# Interface substitutions in a nanobody against a Pseudomonas DUF4279 protein

The target is a DUF4279 domain-containing protein from an unclassified Pseudomonas.

Target sequence: MINKKYYIVSAIYAKGDNLNPEEVSSALRLTPTETRSKGALKFLPNGEEIVAPIGLWELREESYSESLDEFIVELIRKYHLIGERKSSLSSVEEFFLDLFISVVSYSDTDTNLVFTLRPDTIVKMNEIGIPIKFTINISADG

Starting nanobody, numbered sequentially along the chain: DVQLQASGGGSVQAGGSLRLSCVASQNITRFYIMGWYRQVPGSQRERVALITERKAYYAGSVEGRFTISRDNAKNSIYLQMNNLKPEDSAVYYCRASRRESYWGQGTQVTVSS

Folding the sequences together gives this model.
Amino acid sequence: MINKKYYIVSAIYAKGDNLNPEEVSSALRLTPTETRSKGALKFLPNGEEIVAPIGLWELREESYSESLDEFIVELIRKYHLIGERKSSLSSVEEFFLDLFISVVSYSDTDTNLVFTLRPDTIVKMNEIGIPIKFTINISADG
Amino acid sequence: DVQLQASGGGSVQAGGSLRLSCVASQNITRFYIMGWYRQVPGSQRERVALITERKAYYAGSVEGRFTISRDNAKNSIYLQMNNLKPEDSAVYYCRASRRESYWGQGTQVTVSS
Repeated sequence: MINKKYYIVSAIYAKGDNLNPEEVSSALRLTPTETRSKGALKFLPNGEEIVAPIGLWELREESYSESLDEFIVELIRKYHLIGERKSSLSSVEEFFLDLFISVVSYSDTDTNLVFTLRPDTIVKMNEIGIPIKFTINISADG
Repeated sequence: DVQLQASGGGSVQAGGSLRLSCVASQNITRFYIMGWYRQVPGSQRERVALITERKAYYAGSVEGRFTISRDNAKNSIYLQMNNLKPEDSAVYYCRASRRESYWGQGTQVTVSS
């Protein structure tokens, strides 16, 4: 009876010591939300310097959903064949889709997260062509 | 390493107000979800309020009385607690999550009849 609501952060990551973010953007035909080249300097508010330990290209998006199954269908459509574009990017050492999924509805009775991967869905997910990492944030403590 | 410091707890009469603060040792924009939880001895820790970059969510028992907010410039989240009831008495913990979750040490709230 109570519908769950999910907060989802999806992010495409490309990482590499010699990563050139402009080359990644061109190859993927995507505009990143964050980029860093290895060795880039950033100053924290307290005056400390941070040196980027690795090159990074990130495309991050927030979404809110009431259906994880529908979210997965949309994910497949959105990132169809993205792995094929990586093959031209020798400087990319890691390339993956990271999914952070959290239940944000307040039902006191159920904190479980459930979704179904049918065989035809699994075949379509494979066509994305990169690893998909799931981080499931369930807030109920036992 | 991330450290969260919760403060602002205390004793109040029913109907009173308190404002809790949680200060992070790192830039809070790195976290996807932050929030407040509470625990009464002998019970499980329960969610009170969550905040994402753009939205806040509340437990039904506190909705309309409590307000969670964030101030990215101060690396802080807050919980404004109005019209407090004795059943709100608990240790309140803040939490920040991305790939891992981090917890504050808690701050005690005691509401007298």

All structures and outcomes below are computational predictions, and none has been tested by experiment.

## 1. Y57S and Y58F

In the starting nanobody, the initial baseline, CDR2 residue Y57 rests against target Y64, V104 and Y106, while its neighbor Y58 grazes Y106. The mutant underperforms badly in silico. It has no reliable placement on the target, probably because serine cannot fill the space of the Y57 ring, although Y58F may contribute.

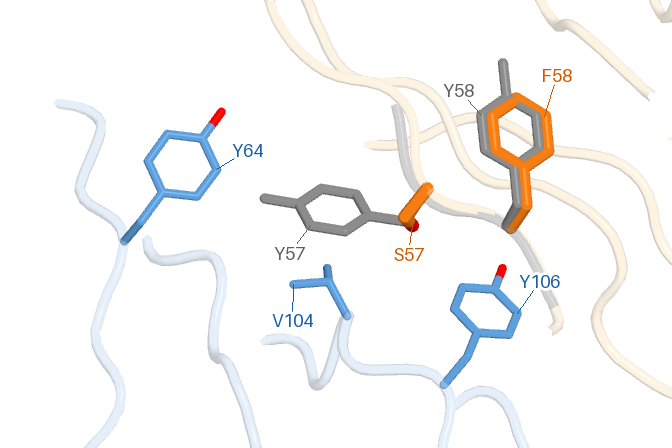
Y57S and Y58F overlaid on the baseline pose, with old side chains in gray, new ones in orange and target Y64, V104 and Y106 in blue. Dashes in these pictures mark polar contacts in a single prediction; the discussion ignores those that don't recur across predictions.

## 2. Y32R and S97N

Binder Y32 in CDR1 lies against target V9, R60 and F100, and S97 in CDR3 lightly contacts target F100 and N137. This mutant is expected to be a much weaker binder. Its pose is uncertain, but one plausible cause is the exchange of an aromatic ring for a positive charge beside target R60.

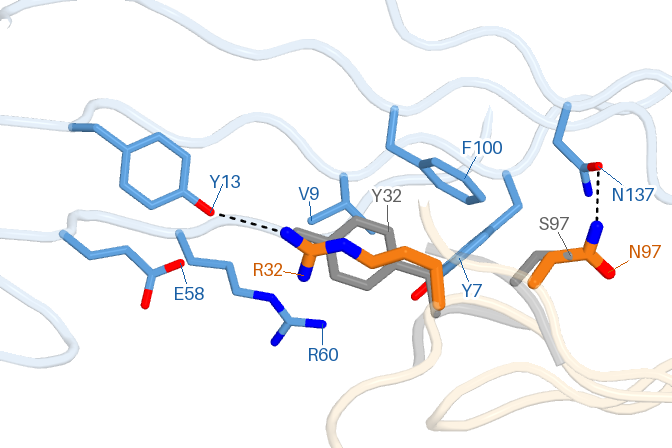
Y32R and S97N near target V9, R60, F100 and N137.

## 3. I33M and A59E

CDR1 residue I33 sits against target F100, and CDR2 residue A59 against target Y106. In silico, the pair underperforms the baseline by a wide margin. No dependable complex emerges. Flexible methionine or larger, charged glutamate could each disturb a compact contact with an aromatic ring.

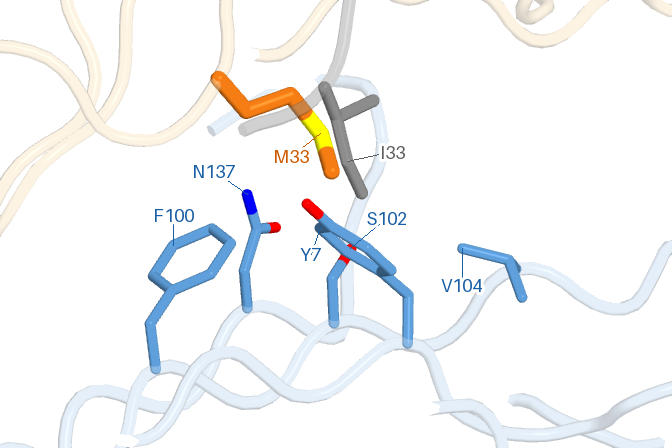
I33M beside target Y7, F100 and V104.

## 4. L50G and R54D

In CDR2, L50 covers target V104 and Y106, while R54 only skims target E62 and Y64. Much weaker binding is expected, and the nanobody has no well-defined position. Glycine presumably leaves a hydrophobic gap, and aspartate may be repelled by target E62.

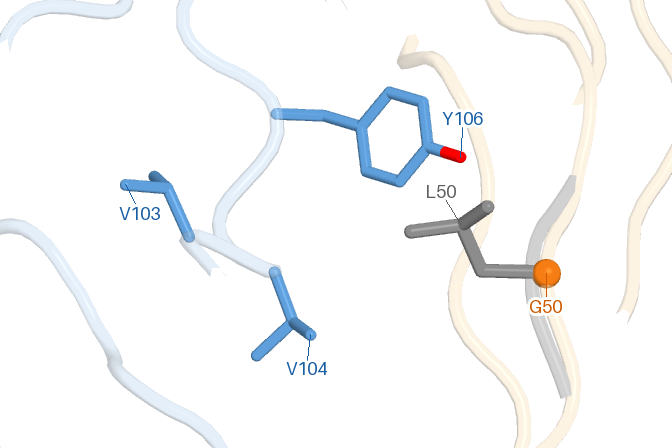
L50G superimposed on the baseline pose, with target V103, V104 and Y106.

## 5. L50I and R95N

Binder L50, against target V104 and Y106, becomes its isomer, and asparagine replaces CDR3 residue R95, which brushes target N137, I138 and S139. The mutant performs about level with the baseline in silico and is not carried forward.

I50 keeps only the V104 contact, and N95 has no stable partner. Binder N27 and N72 reach target L44 and P45, binder R47 trades a hydrogen bond to the target S105 backbone for one to S139, and binder R98 loses its salt bridge to target E58. These gains and losses may cancel.

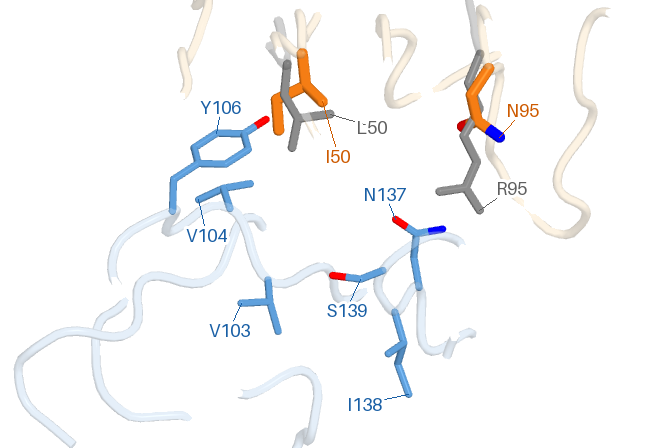
L50I and R95N with target V104, Y106, N137, I138 and S139.

## 6. Y32V and R95I

Branched hydrophobic residues replace binder Y32, which meets target V9, R60 and F100, and binder R95, at the edge of target N137 to S139. The result is expected to be a far weaker binder and cannot be placed reliably. Because the previous mutant tolerates losing R95, the likelier cause is that valine is too short to stand in for tyrosine.

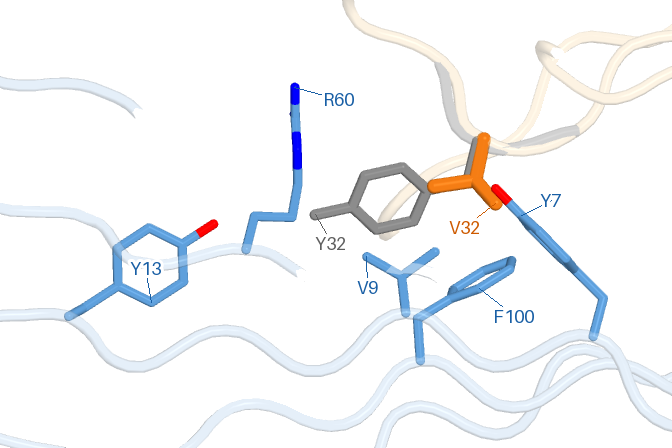
Y32V laid over the baseline pose, with target V9, R60 and F100.

## 7. L50I and S97T

Isoleucine again replaces binder L50 beside target V104 and Y106, and binder S97, marginally touching target F100 and N137, gains a methyl group. Predicted binding is essentially unchanged, so the baseline stays. I50 again loses target Y106, while T97 settles against target F100 and binder R47 gains a hydrogen bond to Y106. Both L50I mutants suggest that position 50 accepts a similarly sized hydrophobic residue.

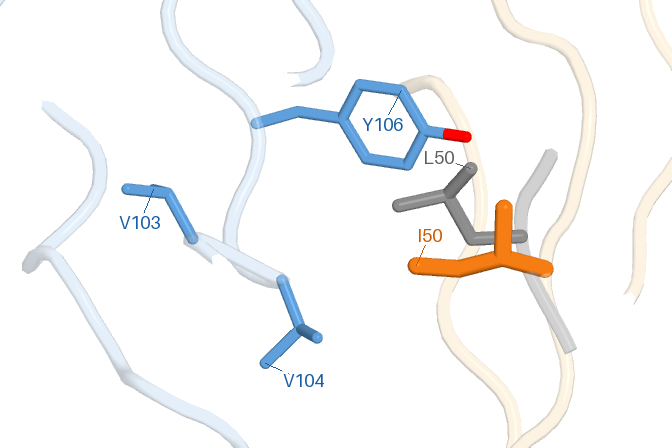
L50I next to target V103, V104 and Y106.

## 8. A59F and S97V

Two small binder residues grow: A59, against target Y106, and S97, just within reach of target F100 and N137. The mutant underperforms in silico. With no trustworthy pose, the cause is open: phenylalanine may crowd Y106, or valine may lack a useful hydroxyl that serine and threonine share.

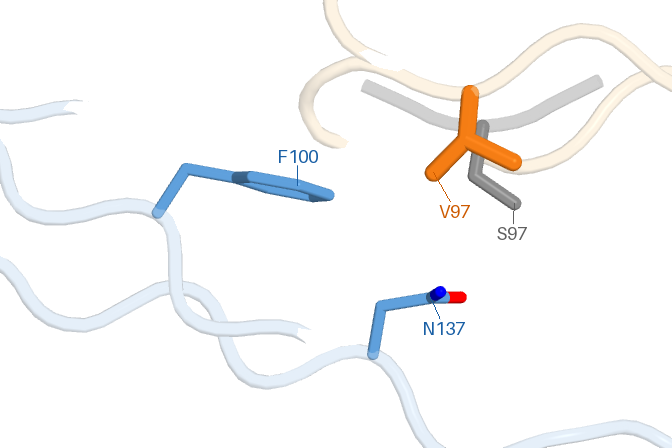
S97V with target F100 and N137.

## 9. A59E and S101L

Glutamate replaces binder A59 at target Y106, and leucine replaces CDR3 residue S101, which grazes target N137. A much weaker binder is expected, and its placement is unresolved. Every mutant that enlarges A59 fares poorly, which suggests limited room there, although each carries a second substitution.

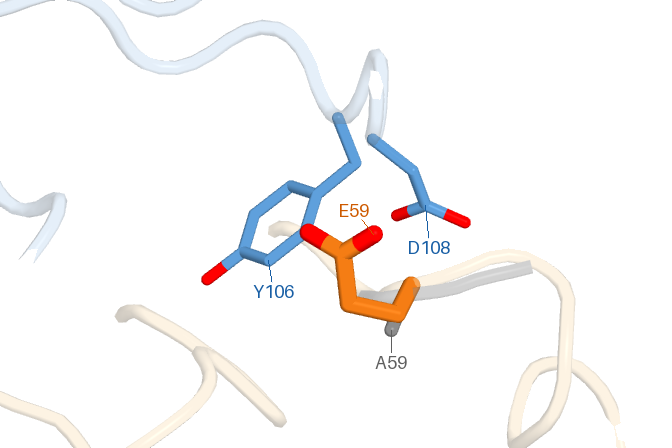
A59E overlaid on the baseline pose, near target Y106 and D108.

## 10. Y57R and Y58F

Arginine takes the place of binder Y57 against target Y64, V104 and Y106, and binder Y58, at the fringe of Y106, loses its hydroxyl. This combination underperforms in silico and yields no convincing pose. The loss is milder than with Y57S and Y58F, perhaps because the long arginine chain replaces more of the ring's bulk than serine does.

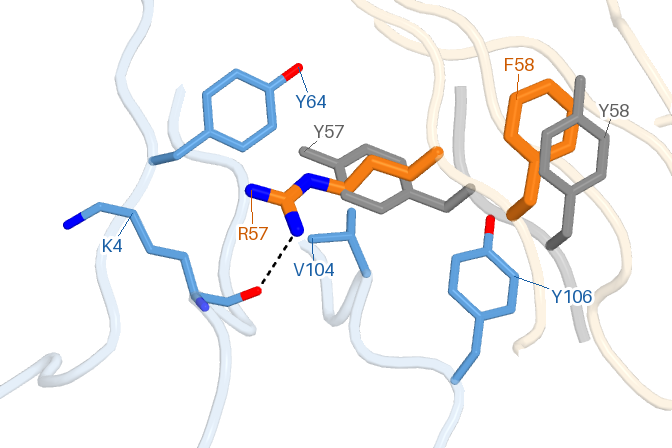
Y57R and Y58F with target K4, Y64, V104 and Y106.

## 11. Y32R and R54W

Binder Y32, seated on target V9, R60 and F100, changes together with binder R54, which lightly touches target E62 and Y64. The mutant is expected to bind far more weakly. Its contacts cannot be assigned, but the result matches the other Y32R mutant and again points to the missing tyrosine. Bulky tryptophan may add to the cost.

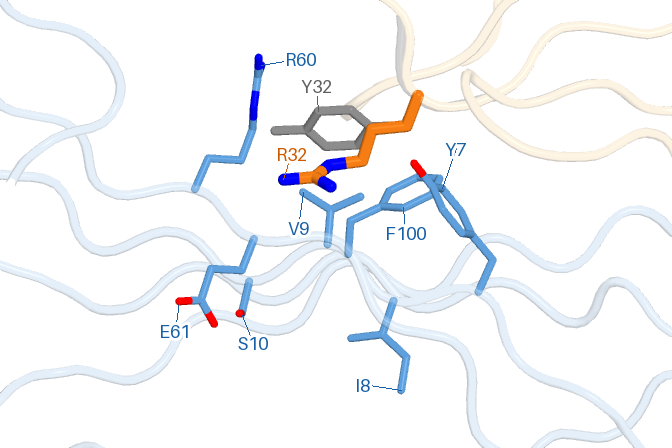
Y32R superimposed on the baseline pose, with target V9, R60 and F100.

## 12. I33L and R54K

Both substitutions are conservative: binder I33 contacts target F100, and binder R54 skims target E62 and Y64. The mutant outperforms the starting design in silico and becomes the baseline.

L33 and K54 keep the same partners, and binder S101 gains a hydrogen bond to target N137. Leucine's different branching may fit F100 better, but the contacts explain little of the gain, and neither substitution is tested alone.

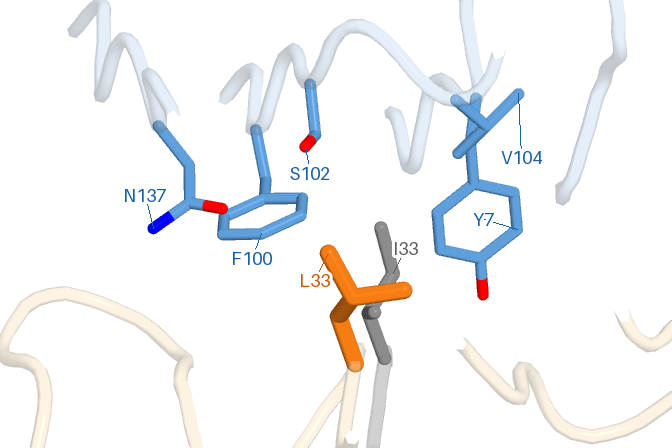
I33L among target Y7, F100, V104 and N137.

## 13. R98G and R99S

In CDR3, R98 hydrogen-bonds to target Y13, and R99 forms a salt bridge with target D98 while lying near the like charge of target K133. Replacing both is expected to give a weaker binder than the new baseline.

G98 only brushes target F100 and T135, and S99 hydrogen-bonds to target D98. The bond from binder S101 to target N137 disappears, although binder T29, Y32 and Y37 gain contacts with target R60, D98 and S139, respectively. Losing the Y13 bond and loosening the loop with glycine may outweigh those gains.

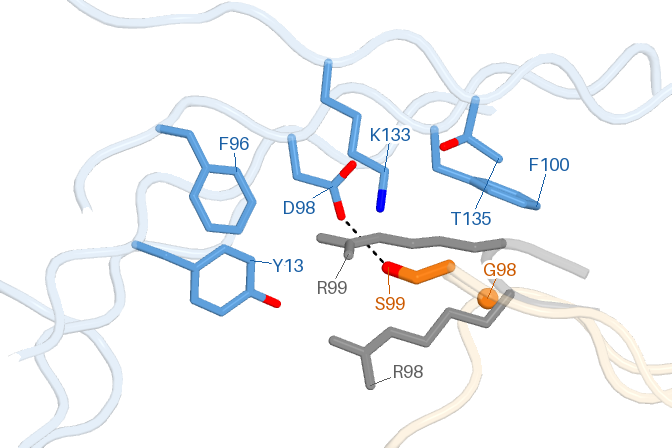
R98G and R99S with target Y13, D98, F100, K133 and T135.

## 14. R30D and R99S

CDR1 residue R30 has no persistent target contact, and binder R99 sits by target D98 and K133. This mutant outperforms the baseline by a wide margin in silico, and both substitutions are carried forward.

D30 forms a salt bridge with target R36, despite the nearby target E34. S99 gives up the D98 salt bridge but replaces likely repulsion from K133 with a hydrogen bond. Binder N27 now packs against and hydrogen-bonds to target K42, and the binder T29 backbone bonds to target R60. Better charge matching is a plausible explanation. Since R99S also appears in the previous mutant, the contrast between them lies in adding D30, keeping R98, or both.

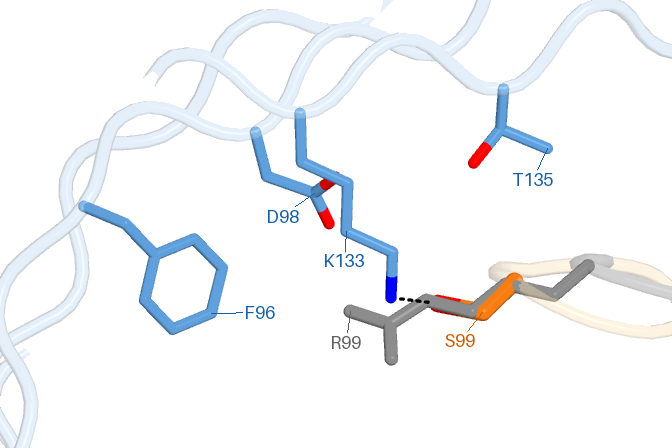
R99S beside target F96, D98, K133 and T135.

## 15. T52L and E53D

In CDR2, T52 rests on target Y7 and hydrogen-bonds to target Y64. Binder E53 lies against target E62, despite their like charges, and bonds to it through the backbone. The mutant underperforms sharply in silico.

L52 keeps Y7 but loses the Y64 bond. D53 remains near E62, while its backbone bond shifts to Y7. Binder Y32 loses its backbone bond to target Y7, binder L33 its packing on that residue, and binder Y57 its contact with target N3. The altered loop appears to unsettle neighboring contacts.

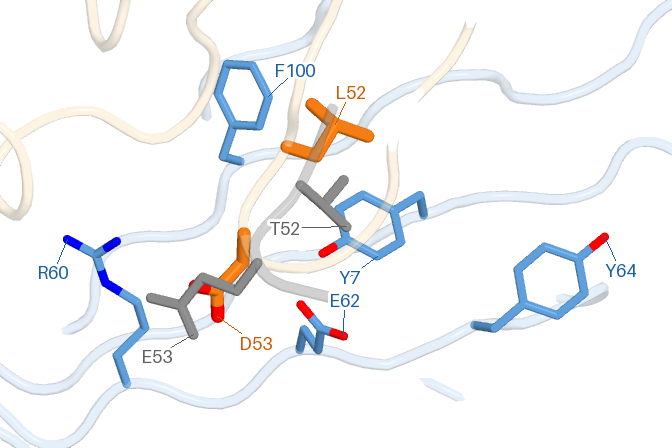
T52L and E53D with target Y7, E62 and Y64.

## 16. Y32F and Y57R

In the baseline, binder Y32 packs against target V9, R60, D98 and F100, hydrogen-bonds to Y13 and D98, and makes a backbone bond to Y7. Binder Y57 touches target N3 and V104. The mutant is expected to be a much weaker binder, with no reliable pose. Phenylalanine lacks the hydroxyl for the side-chain bonds, but Y57R also appears in an earlier underperforming mutant, so either could be responsible.

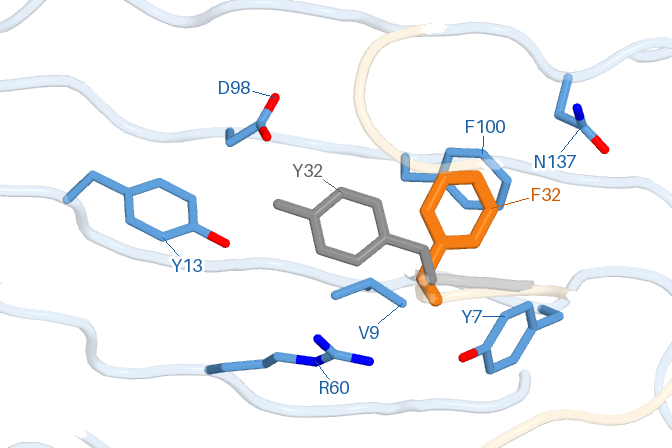
Y32F laid over the baseline pose, with target V9, Y13, R60, D98 and F100.

## Final design and target preferences

The best design is mutant 14, which carries R30D, I33L, R54K and R99S. It has a confidently modelled interface and is expected to be a much stronger binder than the starting nanobody.

Final sequence: DVQLQASGGGSVQAGGSLRLSCVASQNITDFYLMGWYRQVPGSQRERVALITEKKAYYAGSVEGRFTISRDNAKNSIYLQMNNLKPEDSAVYYCRASRSESYWGQGTQVTVSS

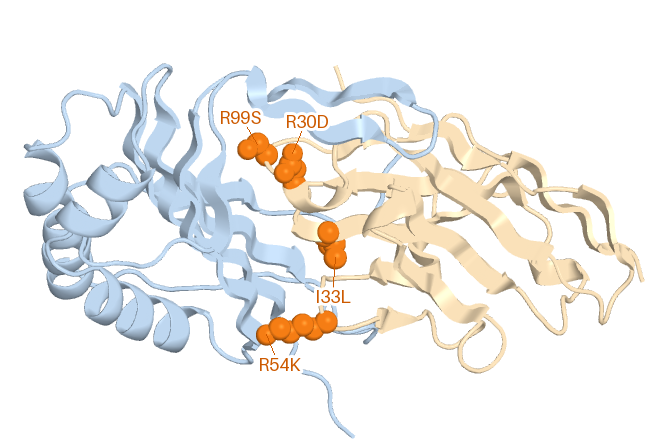
The final complex, with the target in pale blue, the binder in pale orange and side chains that differ from the start as orange spheres.

Because substitutions come in pairs, preferences at single positions are inferred. The predictions favor tyrosine at binder position 32, combining packing around target F100 with hydrogen bonds, and leucine beside it at 33. In CDR2 they favor an aromatic residue at 57, leucine or isoleucine at 50, a small residue at 59 and threonine at 52 to bond with target Y64. Framework R47, never varied, adds hydrogen bonds along target V103 to Y106.

Around this core, the favored binder has an acidic residue at 30 facing target R36, lysine at 54, serine at 99 beside target K133, and R98 retained for target Y13. The predictions argue against replacing binder Y32 or Y57, enlarging A59, putting glycine at 50 or 98, or combining T52L with E53D.